# Binder changes at the interface with a DUF4352 domain-containing protein

The target is a DUF4352 domain-containing protein.

Target sequence: MGIMFALYGLPPILRAIYGEETIAAGETYEGDGRVIRVVSVDRVTEPELYLVTLAITSNKTWDVGRETFQLEISTQDEWIPAMEADGRPATSFDFVLGEPRELLLQFEAPLRVDARPVELHVTDPRLAFELEGIE

Starting minibinder sequence: GEVLWRARQPATLYVKIDGELRPVTVLATVEAYRNGIRVRADNVRHPDAESGREYVAFLWFLDPDGRPAMQRLRVRVQRAPQ

Structure prediction before any mutation:
Amino acid sequence: MGIMFALYGLPPILRAIYGEETIAAGETYEGDGRVIRVVSVDRVTEPELYLVTLAITSNKTWDVGRETFQLEISTQDEWIPAMEADGRPATSFDFVLGEPRELLLQFEAPLRVDARPVELHVTDPRLAFELEGIE
Amino acid sequence: GEVLWRARQPATLYVKIDGELRPVTVLATVEAYRNGIRVRADNVRHPDAESGREYVAFLWFLDPDGRPAMQRLRVRVQRAPQ
């Protein structure tokens, strides 16, 4: 942990050290006015996408932006943000307060056959959802 | 809600069968409302499906602006060749 620098801009592993709660695969996070669970992780090849489905209930206004959901991929050091199916940044998502919904997140999947999604990172609340073993 | 725009289009539907996504070409209906887009695919057929069973699927389609989009949906599938 070379803490010779300002904390922002640090690699993802150092950001995890500074406040990210890890949620085991298949488990539900409940806190900060949100209830969040990863329902499924899927891969399509045409187009090349990882598809992450969340079950979410929000009891507060939650402005989801392009940095809110980030996917950690086994072959890459940098996390990638969610996007639309055409590669544009993901748009904000509307929540009816207290109403459960399913949310589909899309991420560019690398062409490498050995790439696997590892964790879904949320910037607010600061979470990491382990993805191995989720059907 | 009122339908503001509607189109039928060929689209790829990825049907989750036995834990694996399997693509089929379908004729999808895409409808735009004030608050979003709804999609459906009728008469979905796949040789590995159990007839009449509902499956989770992902539809790869064009939105009203002609841009690629993906939605998760549930579809009823009949066993049959594509």

Nothing here is measured in a laboratory: both the structures and the effect of each change are computer predictions.

## 1. Lys16 to Glu

Changing binder lysine 16 to glutamate is a large predicted setback relative to the parent, the best design so far and here the starting sequence. Lys16, on strand 1, forms a salt bridge with target Asp42 and a hydrogen bond to the backbone of target Glu135. The candidate cannot be placed reliably, plausibly because glutamate repels Asp42 and cannot donate that hydrogen bond.

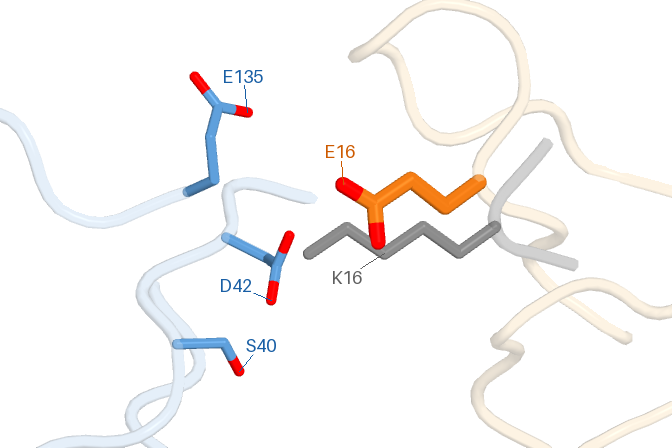
Lysine 16 (gray) to glutamate (orange), with target Ser40, Asp42 and Glu135 in blue. Each close-up shows one of several predicted models, with close polar atoms joined by dashes; the text follows the consensus of the predictions, so the two can differ.

## 2. Met70 to Asn

The modeled complex suggests that methionine 70 to asparagine, on strand 5, loosens binding. Met70 rests against target Pro47, whereas asparagine meets target Ala85 and Leu104 and hydrogen-bonds to Gln106. Binder Trp60 also leaves Pro47 for target Leu51. The new contacts apparently do not repay the loss of a larger nonpolar side chain.

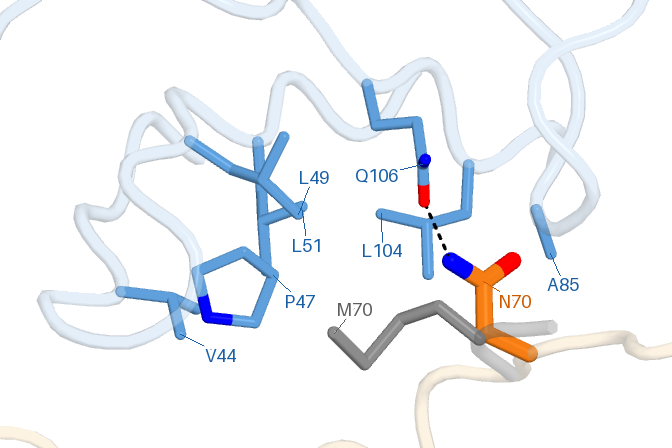
Methionine 70 to asparagine, with target Pro47, Ala85, Leu104 and Gln106.

## 3. Phe58 to Asn

The candidate with phenylalanine 58 to asparagine is predicted to bind far less strongly than the parent. From strand 4, the Phe58 ring covers target Asp42, Leu51 and Leu104. Asparagine yields no dependable binding arrangement, probably because a small polar amide is a poor partner for the leucines.

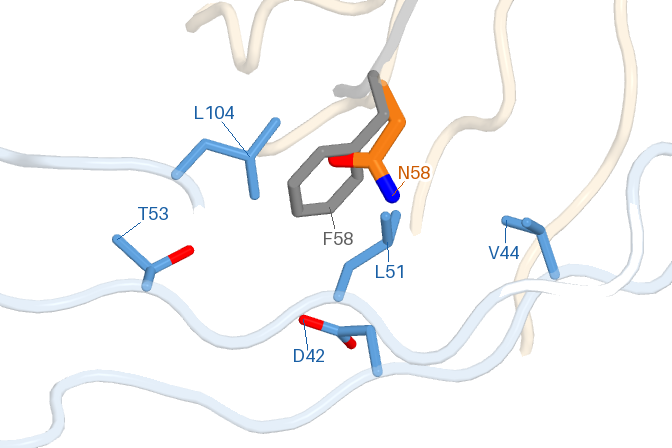
Phenylalanine 58 to asparagine, overlaid on the parent's pose, with target Asp42, Leu51 and Leu104.

## 4. Pro68 to Leu

Per the model, proline 68 to leucine probably lowers affinity. Pro68, on strand 5, sits against target Asp86, while leucine only grazes that residue and Ala85. Binder Arg67 gains a salt bridge to Asp86, but this does not compensate. The compact, rigid proline may fit this target loop better.

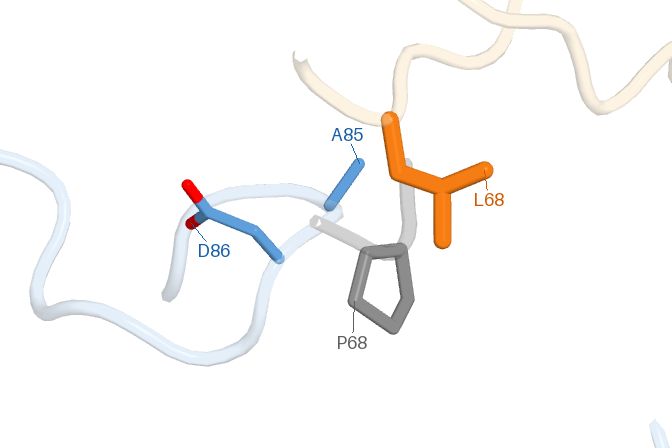
Proline 68 to leucine, with target Ala85 and Asp86.

## 5. Trp60 to Phe

Computationally, the binder carrying tryptophan 60 to phenylalanine binds less favorably than the parent. Trp60, on strand 4, spans target Pro47 and Ala85, which lie in separate loops. Phenylalanine keeps Pro47 and adds target Val44 and Leu49 but loses Ala85, suggesting that reaching both loops matters in this parent.

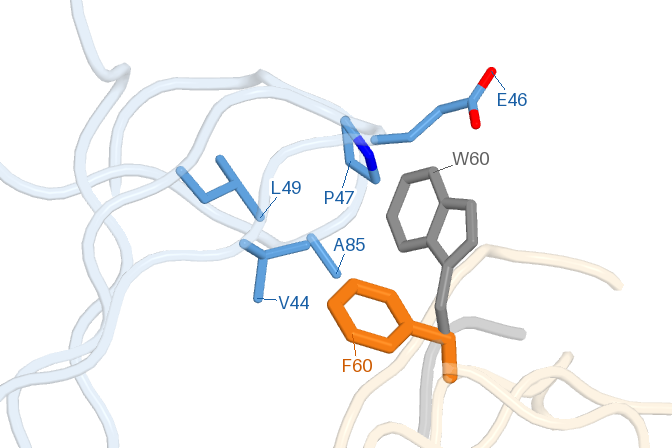
Tryptophan 60 to phenylalanine, with target Val44, Pro47, Leu49 and Ala85.

## 6. Phe58 to Val

With phenylalanine 58 to valine, the predicted interaction suffers greatly. The model no longer settles on a bound position. Valine is nonpolar but probably too short to replace the ring against target Asp42, Leu51 and Leu104, so hydrophobicity alone appears insufficient.

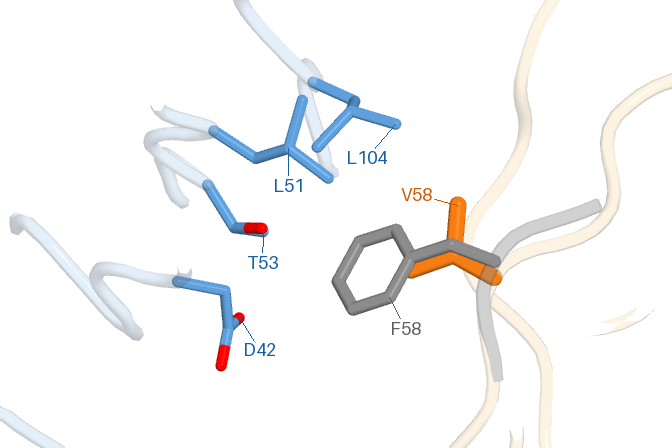
Phenylalanine 58 to valine, with target Asp42, Leu51 and Leu104.

## 7. Trp60 to Arg

Tryptophan 60 to arginine is a predicted improvement, and this candidate becomes the parent. Arginine preserves the contact with target Pro47 and replaces packing against target Ala85 with a hydrogen bond to its backbone. A long aliphatic stem ending in hydrogen-bond donors seems well suited to linking these loops.

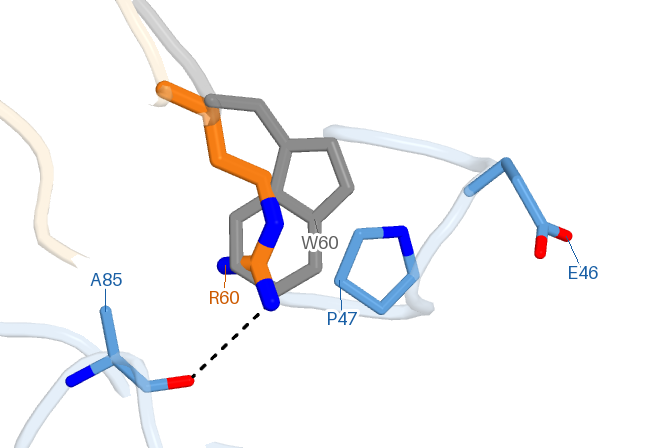
Tryptophan 60 to arginine, with target Glu46, Pro47 and Ala85.

## 8. Leu21 to Phe, Arg60 to Ile, Arg67 to Tyr

Modeling suggests that leucine 21 to phenylalanine, arginine 60 to isoleucine and arginine 67 to tyrosine together loosen binding sharply. In the parent, Leu21 on strand 2 touches target Asp42, Arg60 links target Pro47 and Ala85, and Arg67 lies near the like-charged target Arg88. No reliable complex emerges for the candidate. Isoleucine cannot reproduce arginine's side-chain hydrogen bonding, but no single change can be blamed.

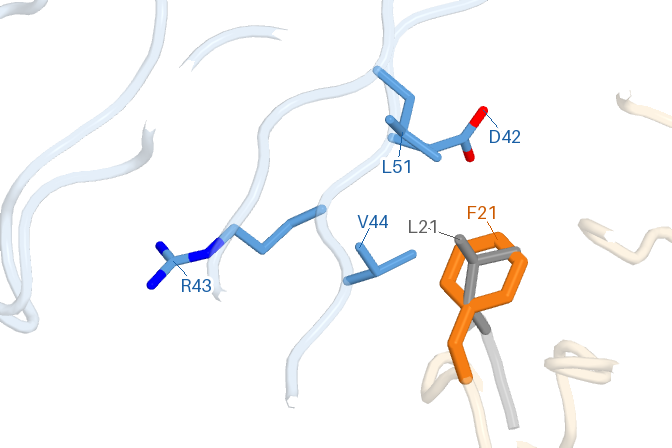
Leucine 21 to phenylalanine, with target Asp42, Arg43, Val44 and Leu51.

## 9. Met70 to Leu

The candidate with methionine 70 to leucine is expected to bind less strongly than the parent. In the current parent, Met70 lies against target Leu51 and Leu104. Leucine retains both and adds target Gln106, so the contacts do not explain the decline.

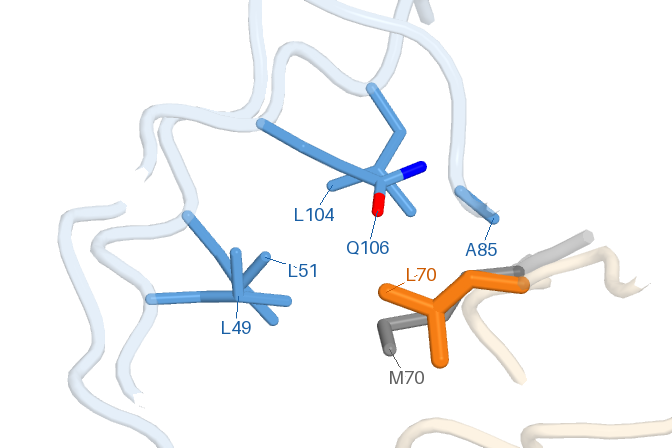
Methionine 70 to leucine, with target Leu51, Leu104 and Gln106.

## 10. Val39 to Ala, Asp63 to Asn, Met70 to Trp

Per the model, combining valine 39 to alanine, aspartate 63 to asparagine and methionine 70 to tryptophan probably boosts affinity. All three changes pass into the new parent.

Where Met70 meets target Leu51 and Leu104, Trp70 spreads across Val44, Pro47, Leu49 and Leu51. It also hydrogen-bonds to target Gln106, and its backbone bonds to that of target Ala85. Neighboring binder Ala69 gains contact with target Asp86. Binder position 39, on strand 3, has no stable target contact before or after, while position 63, on strand 4, now brushes Asp86 and loses its negative charge. The broad indole ring is a plausible source of the gain, although no candidate isolates it.

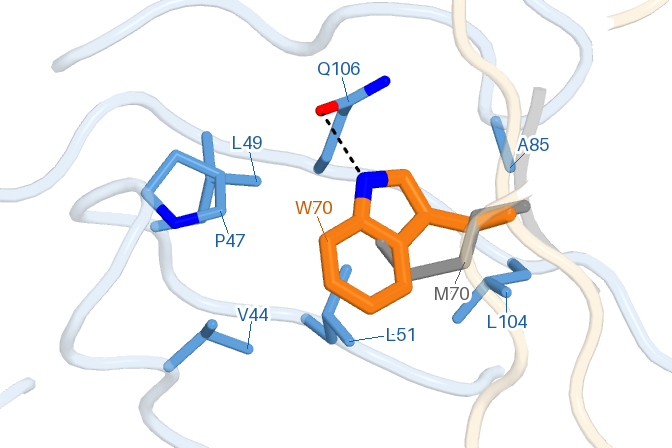
Methionine 70 to tryptophan, with target Val44, Pro47, Leu49, Leu51, Ala85 and Gln106.

## 11. Ile37 to Pro, Ala69 to Val, Trp70 to Ile

Computationally, the binder carrying isoleucine 37 to proline, alanine 69 to valine and tryptophan 70 to isoleucine binds less favorably than the parent. Ile70 contacts target Leu51, Leu104 and Gln106, giving up Val44, Pro47, Leu49 and the hydrogen bonds. Val69 leaves target Asp86 and only skims Gly87. Position 37 makes no lasting target contact in either design, though proline could disturb strand 3. Any of these may contribute.

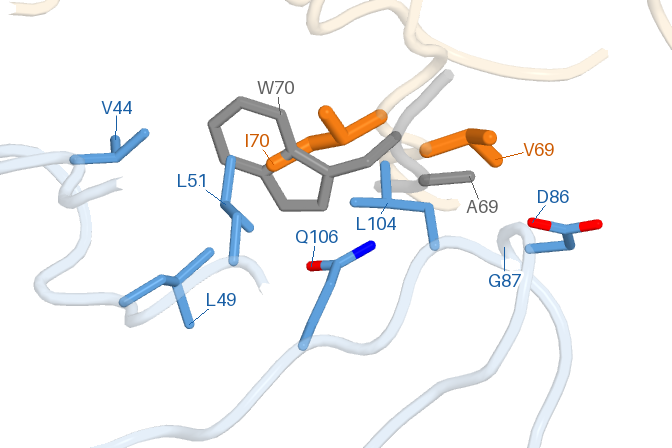
Tryptophan 70 to isoleucine and alanine 69 to valine, with target Leu51, Asp86, Gly87, Leu104 and Gln106.

## 12. Lys16 to Asn

With lysine 16 to asparagine, the modeled interaction suffers severely. The short, neutral amide scarcely reaches target Asp42, and both the salt bridge and the hydrogen bond to target Glu135 disappear. Losing lysine's charge and reach thus appears costly even without the repulsion a glutamate would add.

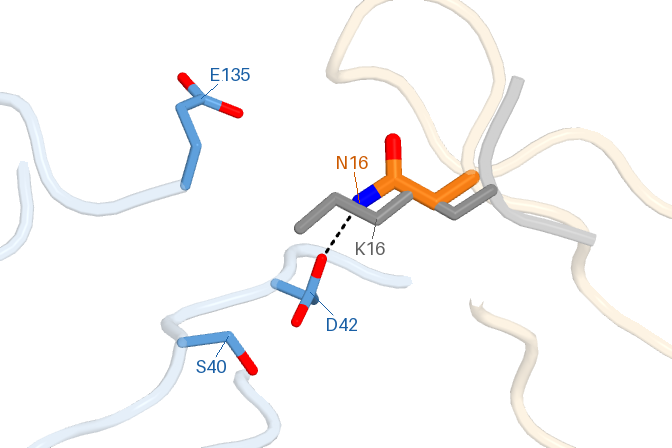
Lysine 16 to asparagine, with target Ser40, Asp42 and Glu135.

## 13. Lys16 to Arg, Phe58 to Leu, Arg67 to His

Lysine 16 to arginine, phenylalanine 58 to leucine and arginine 67 to histidine together amount to a major predicted setback. The parent's Lys16 and Phe58 converge on target Asp42, while its Arg67 lightly touches target Gly87 and Arg88. The candidate's placement is too uncertain to assign contacts. Harm from losing the ring would fit candidates 3 and 6, so whether arginine can serve at position 16 remains open.

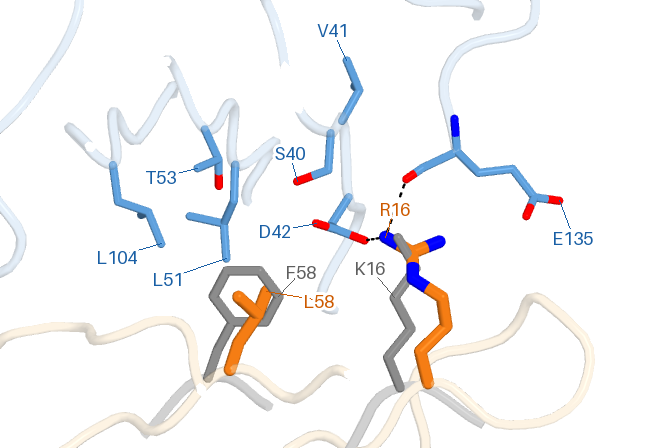
Phenylalanine 58 to leucine and lysine 16 to arginine, with target Asp42, Leu51, Leu104 and Glu135.

## 14. Arg72 to Gln

The modeled complex suggests that arginine 72 to glutamine greatly loosens binding. Arg72, on strand 5, lies along target Thr53 and forms a salt bridge with target Glu102. Glutamine offers only a hydrogen bond to Thr53, apparently a poor substitute for the charge pair.

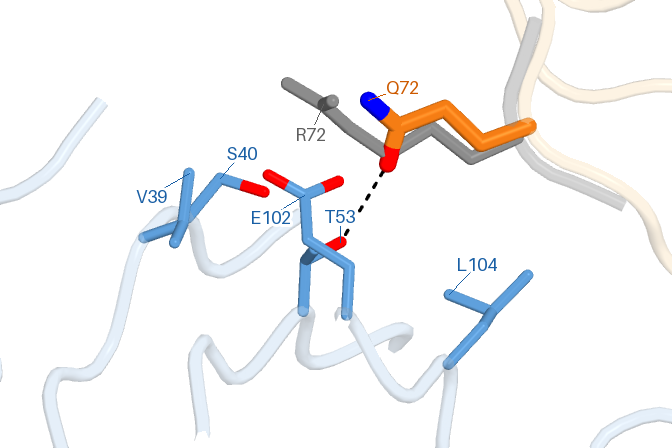
Arginine 72 to glutamine, with target Thr53 and Glu102.

## 15. Ala69 to Lys

The candidate with alanine 69 to lysine is predicted to bind much more weakly than the parent. Ala69 fits against target Asp86, but lysine forms no salt bridge there and merely grazes target Ala85. Binder Trp70 loses its backbone hydrogen bond to Ala85. Binder Arg60 and Pro68 gain contacts with this loop without offsetting the decline. The longer side chain may prevent strand 5 from seating closely.

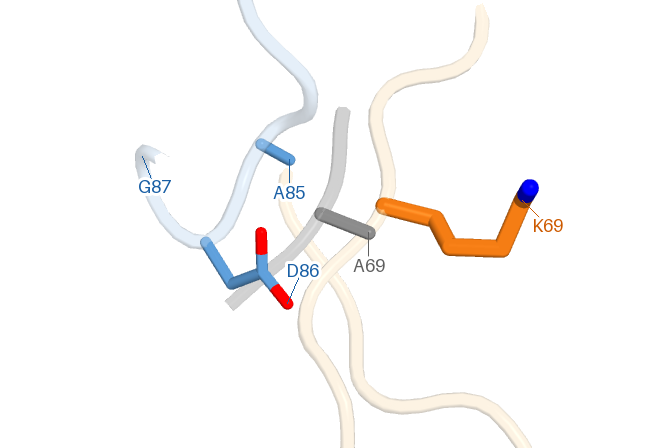
Alanine 69 to lysine, with target Ala85, Asp86 and Gly87.

## 16. Lys16 to Gln, Asn63 to Lys, Arg67 to Leu

Per the model, lysine 16 to glutamine, asparagine 63 to lysine and arginine 67 to leucine together probably lower affinity by a wide margin. Gln16 hydrogen-bonds to target Asp42 but lacks the salt bridge and the link to target Glu135. Lys63 brings a like charge near target Arg88, and Leu67 makes only glancing contact. The binder shifts, with Ala69 leaving target Asp86 and Trp70 losing target Pro47 and Ala85 while gaining Leu104. Candidate 12 makes position 16 a likely contributor, though the effects cannot be separated.

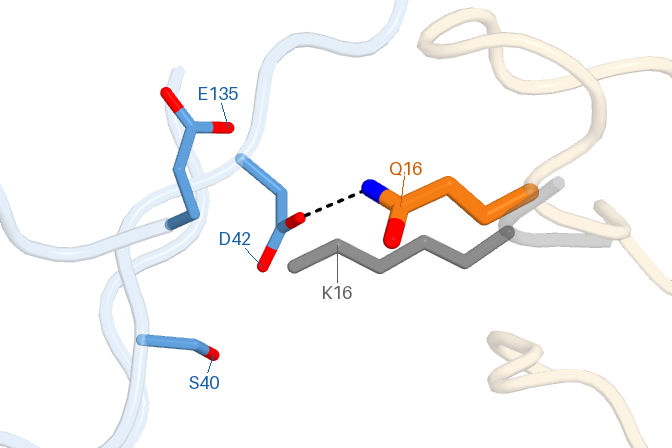
Lysine 16 to glutamine, with target Ser40, Asp42 and Glu135.

## 17. Phe58 to Trp

Computationally, the binder carrying phenylalanine 58 to tryptophan binds far less favorably than the parent. The larger ring keeps target Leu104 but loses Asp42 and Leu51. Binder Trp70 again loses target Pro47 and Ala85, and binder Ala69 leaves target Asp86. The site seems too confined for an indole, whose bulk may displace neighboring contacts.

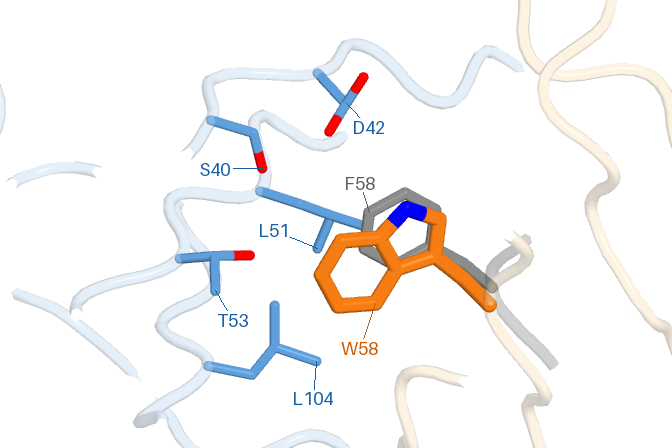
Phenylalanine 58 to tryptophan, with target Asp42, Leu51 and Leu104.

## Final design and target preferences

Candidate 10 is the best design overall, with predicted binding far better than that of the starting design. It carries valine 39 to alanine, tryptophan 60 to arginine, aspartate 63 to asparagine and methionine 70 to tryptophan, and its interface is modeled with confidence.

Final sequence: GEVLWRARQPATLYVKIDGELRPVTVLATVEAYRNGIRARADNVRHPDAESGREYVAFLRFLNPDGRPAWQRLRVRVQRAPQ

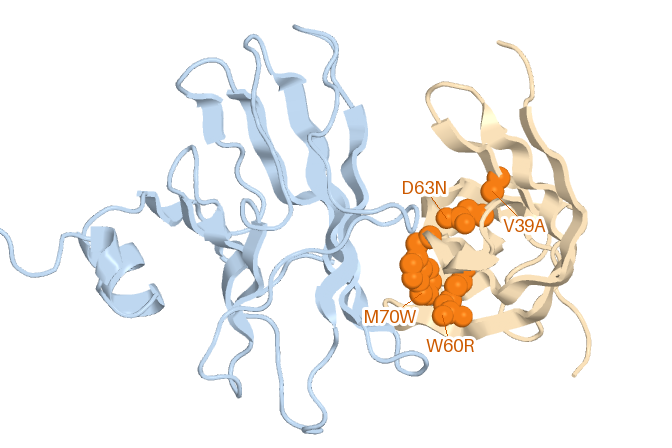
The final complex, with the target pale blue, the binder pale orange and the side chains that differ from the start as orange spheres.

The predictions favor aromatic packing on the target's nonpolar strand surface, flanked by charge pairs. Binder position 58 prefers phenylalanine against target Leu51 and Leu104. At position 70, the best design has a tryptophan covering target Val44, Pro47, Leu49 and Leu51. Long, positive side chains are favored at binder Lys16 and Arg72, opposite target Asp42 and Glu102.

Arginine is preferred at binder position 60, beside target Pro47, although its hydrogen bond to Ala85 is absent from the final model. Compact residues at binder positions 68 and 69 suit the target's Asp86 loop. Binder Tyr14 contacts target Val44 and the Glu46 backbone, and binder Leu21 meets target Asp42, but neither is tested alone.

The predictions argue against neutral or acidic residues at binder position 16, removing the charge at 72, smaller or larger side chains at 58, small or branched ones at 70, and added bulk at 68 or 69.